# Swapping side chains on a nanobody against a Bacillales rRNA methyltransferase

The surface that this nanobody covered on its target, an rRNA methyltransferase from Bacillales, was built largely from helices, with a bit of strand and some loops alongside. It mixed hydrophobic side chains with acidic and small polar ones.

Target sequence: MWIKGNGRLISITDESRVKFRTNISKSILDQLNKLAIENNTHVNYLIESGLVAVLSEGFISYNKELRPKDRVQYKTTYDKDLLENVKQFAKQHGLFINDVIEYSVKHINLENIKNSAYRNRVE

Starting nanobody (VHH, 123 residues): QVQLQESGGGLVQPGGSLRLSCAASGFTLSSLWMNWVRQAPGEGREWVSSIRGSDGSTYYADSVKGRFTIARDNVKNTLYLLMDSLKSDDTAVYYCARSYMNPRDLLDTLVSWGQGTQVTVSS

Backbone model:
């Protein structure tokens, strides 16, 4: 991973990704793990695909009384700019970030994920 | 309400140059990633170049590094692709698109597309 910068080669680390910890329903994580295996991809890519779909729609219909009771700690990497947009979206709607992440799972477009599954690995 | 309109394509001889423009409305270019993607006849879409909204960092596919330059004018809200040393392999419809994240590894995260502008490199 080398680019030309200022007349010399420099090494690029993937500074566009950040680690982020939150609590996610265990049942939803199990579904995501199964989908990741079936589609030869990673759980964080699935989450990111769903989050982009929700942000693009610009609307979330969330029932706070249906918040899952089985949330467990989950830490993975996300695109830094996507995560900032999701934080702002959650704030605008009076929701927690994990509410938006869990909501986004039903918006994952698996056909698009298959087309992207063979790109560079990310942690 | 979001609109992207590409222009500046045309017929050019190998080794020639073109400047593509993408006029944006309904959002501010600096708030998002802006991207160029191309599609040759009978081929899938290929990521070409991106500029990160927040800090102006630029990224290029290996196939265009050193020949193409992505730029933006935040006052005119217009994205550019300056193409030099054009080859027949660069023949394609070129689209601009916006994204909430770096799309290099996940093209399905590109949202809001223009209608495209044709670039033909032929003698």
């Amino acid at each position: 991973m080398w680019i030309k910068g200022n007349g010399r080669l420099i090494s690029i680390t993937d500074e566009s990704r950040v680690k982020f910890r939150t609590n996610i329903s265990k049942s939803i994580l199990d579904q995501l793990n199964k989908l990741a295996i079936e589609n030869n991809t990673h759980v964080n890519y699935l989450i990111e695909s769903g989050l982009v779909a929700v942000l693009s729609e610009g609307f979330i219909s969330y029932n706070k009384e249906l918040r899952p009771k089985d949330r467990v700690q989950y830490k993975t990497t996300y695109d830094k700019d996507l995560l900032e947009n999701v934080k702002q979206f959650a704030k605008q709607h009076g929701l927690f970030i994990n509410d938006v992440i869990e909501y986004s799972v039903k918006h994952i477009n698996l056909e698009n994920i298959k087309n992207s599954a063979y790109r560079n690995r990310v942690e | 309400q979001v609109q992207l309109q590409e222009s500046g394509g045309g017929l050019v001889q190998p080794g020639g140059s073109l400047r593509l423009s993408c006029a944006a409305s309904g959002f501010t270019l600096s708030s998002l990633w802006m991207n160029w993607v191309r599609q040759a006849p009978g081929e899938g879409r290929e990521w070409v170049s991106s500029i990160r909204g927040s800090d102006g960092s630029t990224y290029y596919a290996d196939s265009v590094k050193g020949r193409f330059t992505i730029a933006r004018d935040n006052v005119k809200n217009t994205l550019y692709l300056l193409m030099d040393s054009l080859k027949s392999d660069d023949t394609a419809v070129y689209y601009c698109a916006r994204s909430y994240m770096n799309p290099r590894d996940l093209l399905d995260t590109l949202v809001s597309w223009g209608q495209g502008t044709q670039v033909t490199v032929s003698s």

All structures and outcomes here were computed rather than measured, with effects on binding inferred by scoring modelled complexes. Residues are numbered sequentially along each chain, without an antibody numbering scheme. Each mutant was made from and compared with the best design so far, called the reference.

## M101Y

Swapping the binder's M101, in CDR3, for tyrosine gave a predicted loss. The methionine had rested against target E48, D79 and L82, whereas the mutant could not be placed reliably. A rigid ring may have been too bulky for that space.

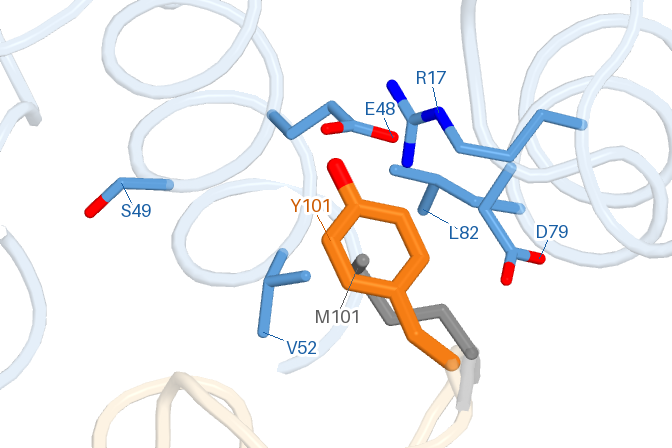
M101Y overlaid on the reference pose near target E48, D79 and L82, with the old side chain gray, the new one orange and target residues blue. Here and below, any dashes link polar atoms that lie close in one sampled model; the text goes by what most predictions agree on, which may be fewer bonds.

## M101I

Isoleucine at the same position was far inferior by the score. Again no dependable binding pose emerged. Isoleucine is hydrophobic like methionine but branches next to the backbone, which suggested that shape mattered here.

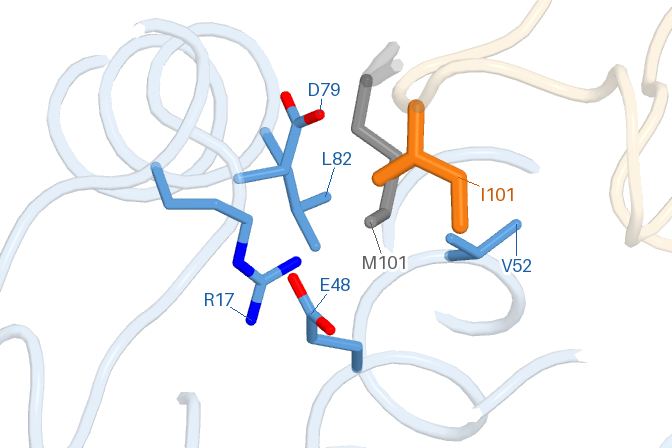
M101I among target R17, E48, V52, D79 and L82.

## N102Q

The CDR3 swap N102Q was expected to enhance affinity, and this mutant became the reference. Glutamine kept the backbone hydrogen bond to target D79 and added a hydrogen bond to target S16, plausibly thanks to its extra methylene.

The nanobody also shifted, bringing its Y100 against target S56. Binder L107 and D108 lost hydrogen bonds to target S116 and S49, respectively, and binder T109 drew back from target V52.

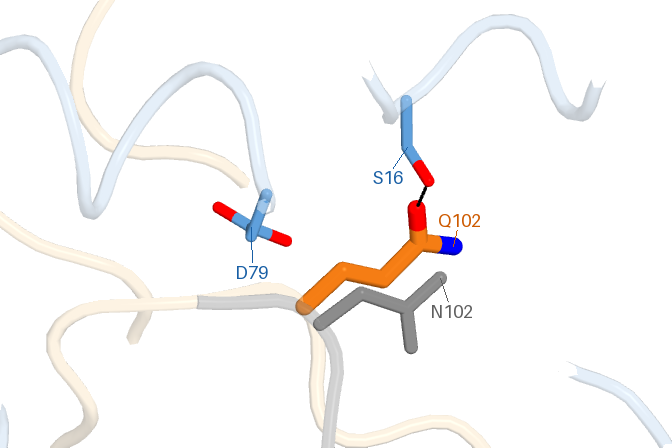
N102Q beside target S16 and D79.

## D108S

Serine in place of the binder's D108, also in CDR3, left predicted binding about the same and was not kept. Although the pose moved, both residues lay against target N112, so that contact did not appear to need a charge.

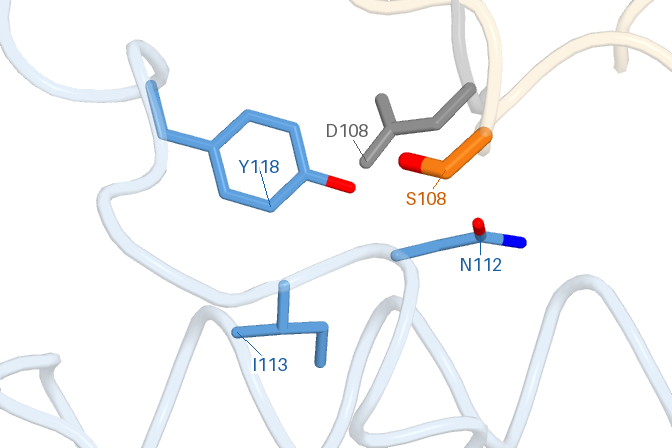
D108S with target N112, I113 and Y118.

## D108E

The D108E mutant was roughly level with the reference by the score, and aspartate stayed. The longer acid still touched target N112, suggesting a position tolerant of modest changes in length.

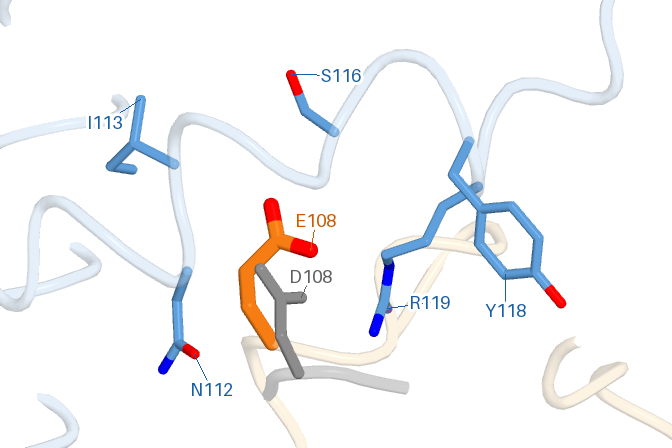
D108E near target N112, S116 and R119.

## T109Y

With tyrosine replacing T109 in CDR3, the nanobody was predicted to bind worse. Threonine had only grazed target V52, while tyrosine reached target K114 in an altered pose. Binder Q102 lost its hydrogen bonds to target S16 and D79, and binder Y100 left target S56. Those losses probably outweighed the new contact.

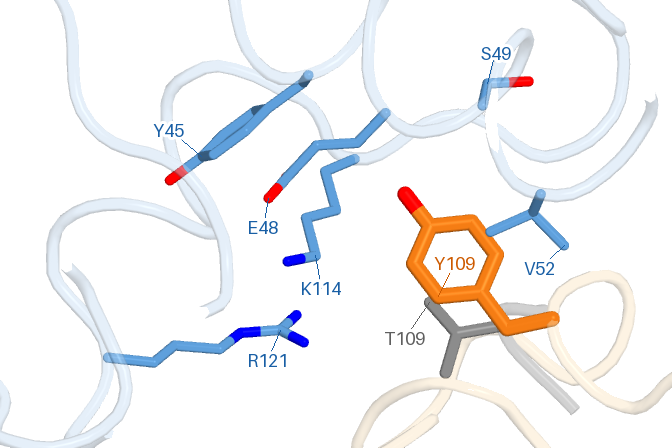
T109Y with target Y45, V52 and K114.

## Y100R

Changing CDR3's Y100 to arginine brought a large predicted loss. Tyrosine had nestled against target L55, S56 and N85, hydrogen-bonded to the L55 backbone, and paired its own backbone with that of target L82. The mutant found no trustworthy pose. A flexible, charged chain was probably a poor substitute for a ring on this partly hydrophobic patch.

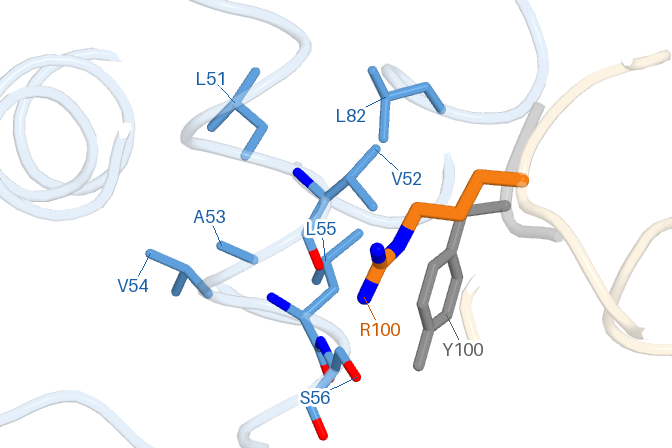
Y100R overlaid on the reference pose near target V52, L55, S56 and L82.

## Y100F

Phenylalanine at that position was superior by the score, so Y100F joined N102Q in the reference. Removing the hydroxyl cost the hydrogen bond to target L55, but the ring's packing and the backbone bond to L82 survived, and a backbone hydrogen bond to target N85 appeared.

As the pose adjusted, binder R104 traded a salt bridge with target D14 for one with E48. It also settled against target Y45 and hydrogen-bonded to its backbone. The ring seemed to be the useful part of tyrosine, and the rearrangement may have contributed to the gain.

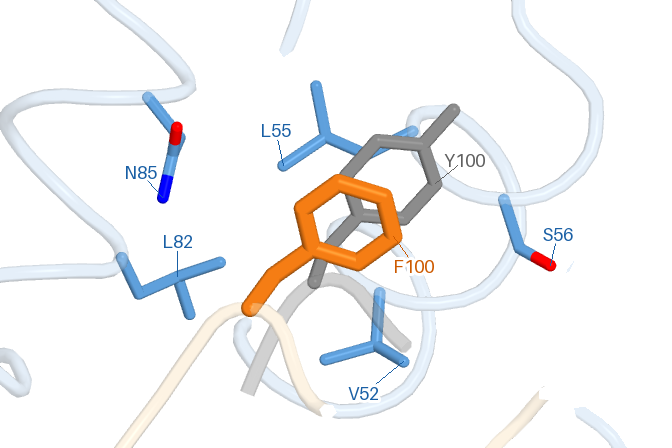
Y100F against target L55, S56, L82 and N85.

## M101I on the Y100F/N102Q background

Tried again in the new reference, M101I was expected to reduce affinity sharply. Methionine had been touching target E48, V52, D79 and L82, and isoleucine retained all but E48. The pose shifted, and binder R104 lost its hold on target Y45 and E48. New contacts, including a backbone hydrogen bond from binder S31 to target N85, apparently could not compensate.

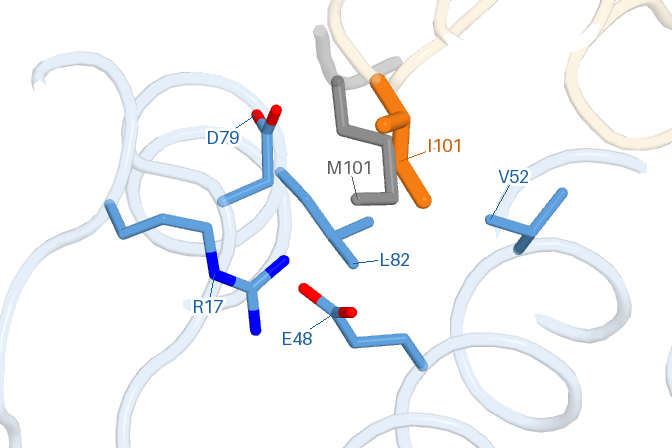
M101I with target E48, V52, D79 and L82.

## F100S

The F100S mutant was predicted to bind far worse. Serine removed the binder ring that had covered target L55, S56 and N85, and no reliable pose remained. Serine can in principle make the same backbone hydrogen bonds, so the result pointed to the importance of side-chain packing.

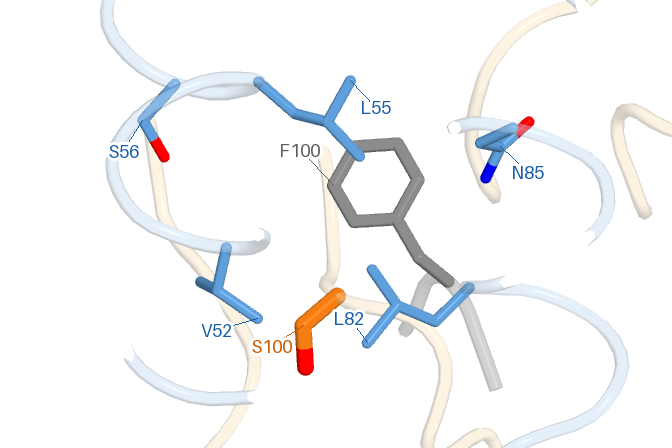
F100S near target L55, S56, L82 and N85.

## M101N

A large predicted loss followed the swap of binder M101 for asparagine. The shorter, polar residue kept contact with target D79 but lost E48, V52 and L82, while binder R104 and D108 gave up hydrogen bonds to target Y45 and S49. Together with tyrosine and isoleucine, this suggested a site suited to a long, unbranched, nonpolar chain.

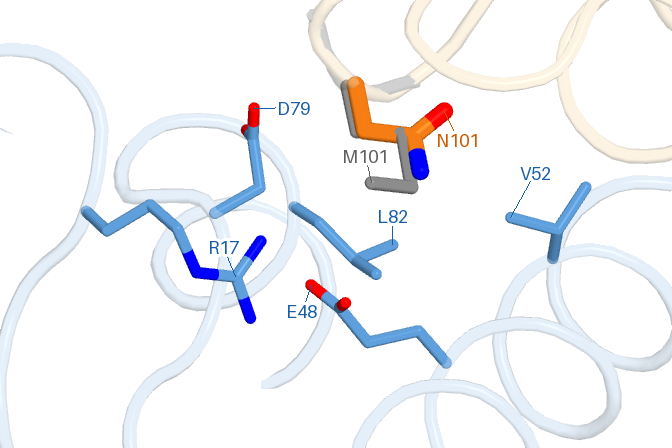
M101N among target E48, V52, D79 and L82.

## R52A

Trimming R52 in CDR2 to alanine made the nanobody far inferior by the score. Arginine had formed a salt bridge with target D81 despite sitting near the positive K80. Alanine scarcely reached D81, and in the shifted pose binder F100 left target S56 and binder R104 left target Y45. The salt bridge was probably worth more than any relief from repulsion.

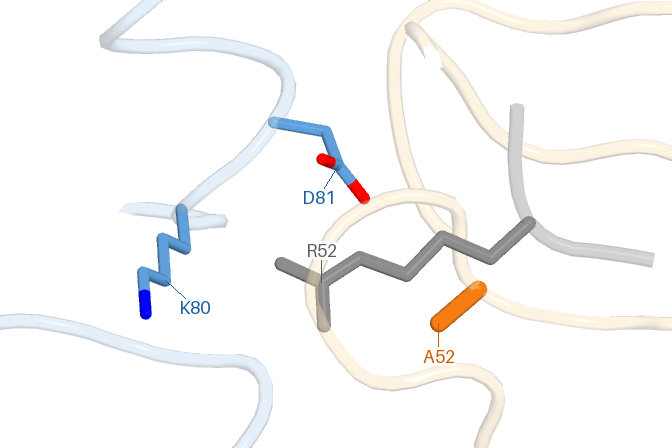
R52A beside target K80 and D81.

## R98N

R98N, at the base of CDR3, was expected to reduce affinity greatly. Arginine had merely brushed target S56, and asparagine made no consistent target contact, so direct contacts did not explain the size of the effect. The pose moved, separating binder M101 from target V52 and binder R104 from target Y45.

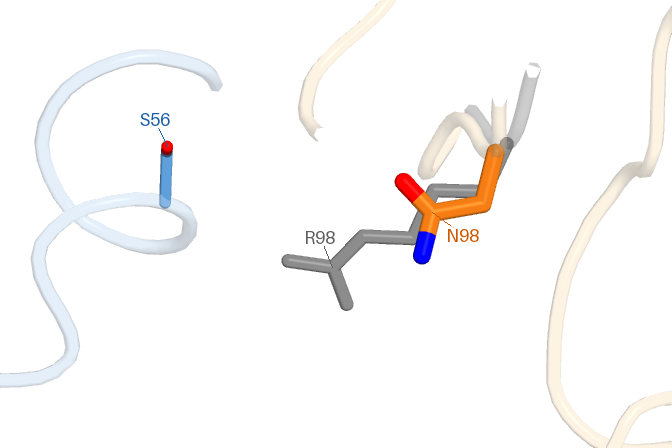
R98N near target S56.

## R98S

Serine at binder position 98 also produced a large predicted loss. It had no lasting contact with the target. Binder M101 again left target V52, and binder R104 and D105 lost hydrogen bonds to the backbones of target Y45 and A117. Both swaps were consistent with R98 supporting the shape of CDR3.

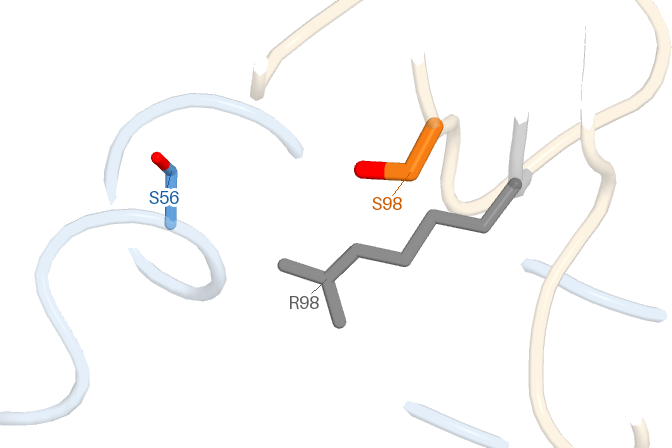
R98S near target S56.

## V111F

With phenylalanine replacing V111 near the end of CDR3, the mutant was predicted to bind much worse. Both side chains touched target S56, but the larger ring may have pushed the loop out of place. Binder M101 lost target E48 and V52, and binder Q102 lost its hydrogen bond to target S16. Fresh contacts, such as binder L106 against target Y118, did not seem to make up for this.

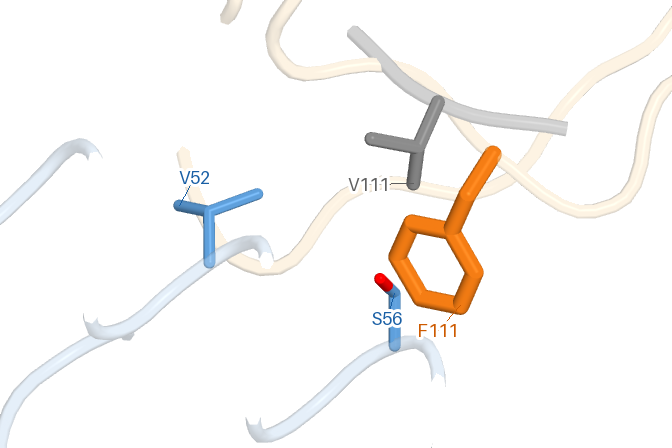
V111F beside target V52 and S56.

## L107H

The CDR3 swap L107H gave a predicted gain and was kept. Leucine had contributed a backbone hydrogen bond to target N112. Histidine preserved it, lay against target N6 and N115, and hydrogen-bonded to N6 and the backbone of G7. Its polar ring likely suited these neighbors better than a hydrocarbon did.

Elsewhere, binder Q102 gained a hydrogen bond to the backbone of target I12, and binder P103 settled onto target I10 and I12.

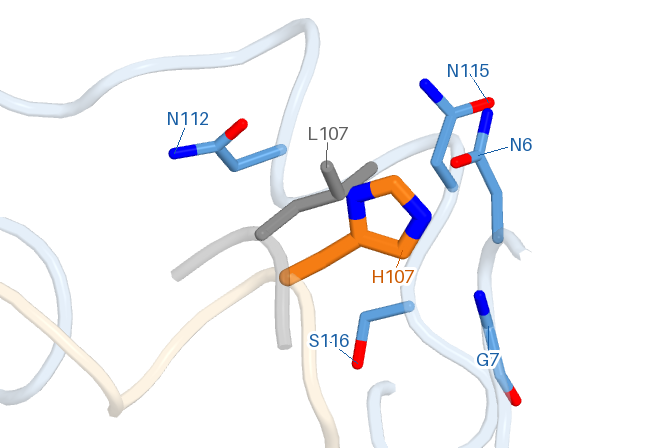
L107H among target N6, G7, N112 and N115.

## Y100F/N102Q/L107H

The best design carried Y100F/N102Q/L107H. It was predicted to bind far better than the starting nanobody, and its interface was modelled with confidence.

Final sequence: QVQLQESGGGLVQPGGSLRLSCAASGFTLSSLWMNWVRQAPGEGREWVSSIRGSDGSTYYADSVKGRFTIARDNVKNTLYLLMDSLKSDDTAVYYCARSFMQPRDLHDTLVSWGQGTQVTVSS

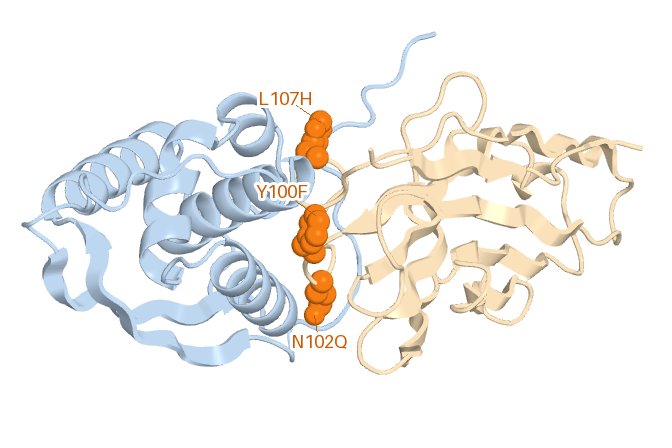
The final complex, with the target pale blue, the binder pale orange and the Y100F/N102Q/L107H side chains as orange spheres.

## What this target wants from a binder

The predictions favored an interface carried mainly by CDR3. At its center were an aromatic ring at binder position 100, preferably phenylalanine, against target L55, S56 and N85, and methionine at 101, reaching across target E48, V52, D79 and L82.

Around that center, they favored polar side chains able to reach the target's N-terminal loop residues: glutamine at 102 and histidine at 107. Arginine was preferred at binder position 52, opposite target D81, and at 98, perhaps for loop support. Binder R104 paired with target E48 in the final model, though it was never swapped itself. Position 108 accepted aspartate, glutamate or serine about equally.

The predictions argued against arginine or serine at 100, against branched, aromatic or short polar residues at 101, and against shortening R52 or R98. They also disfavored bulky rings at 109 and 111, which touched the target but came with lost contacts at the center of the interface.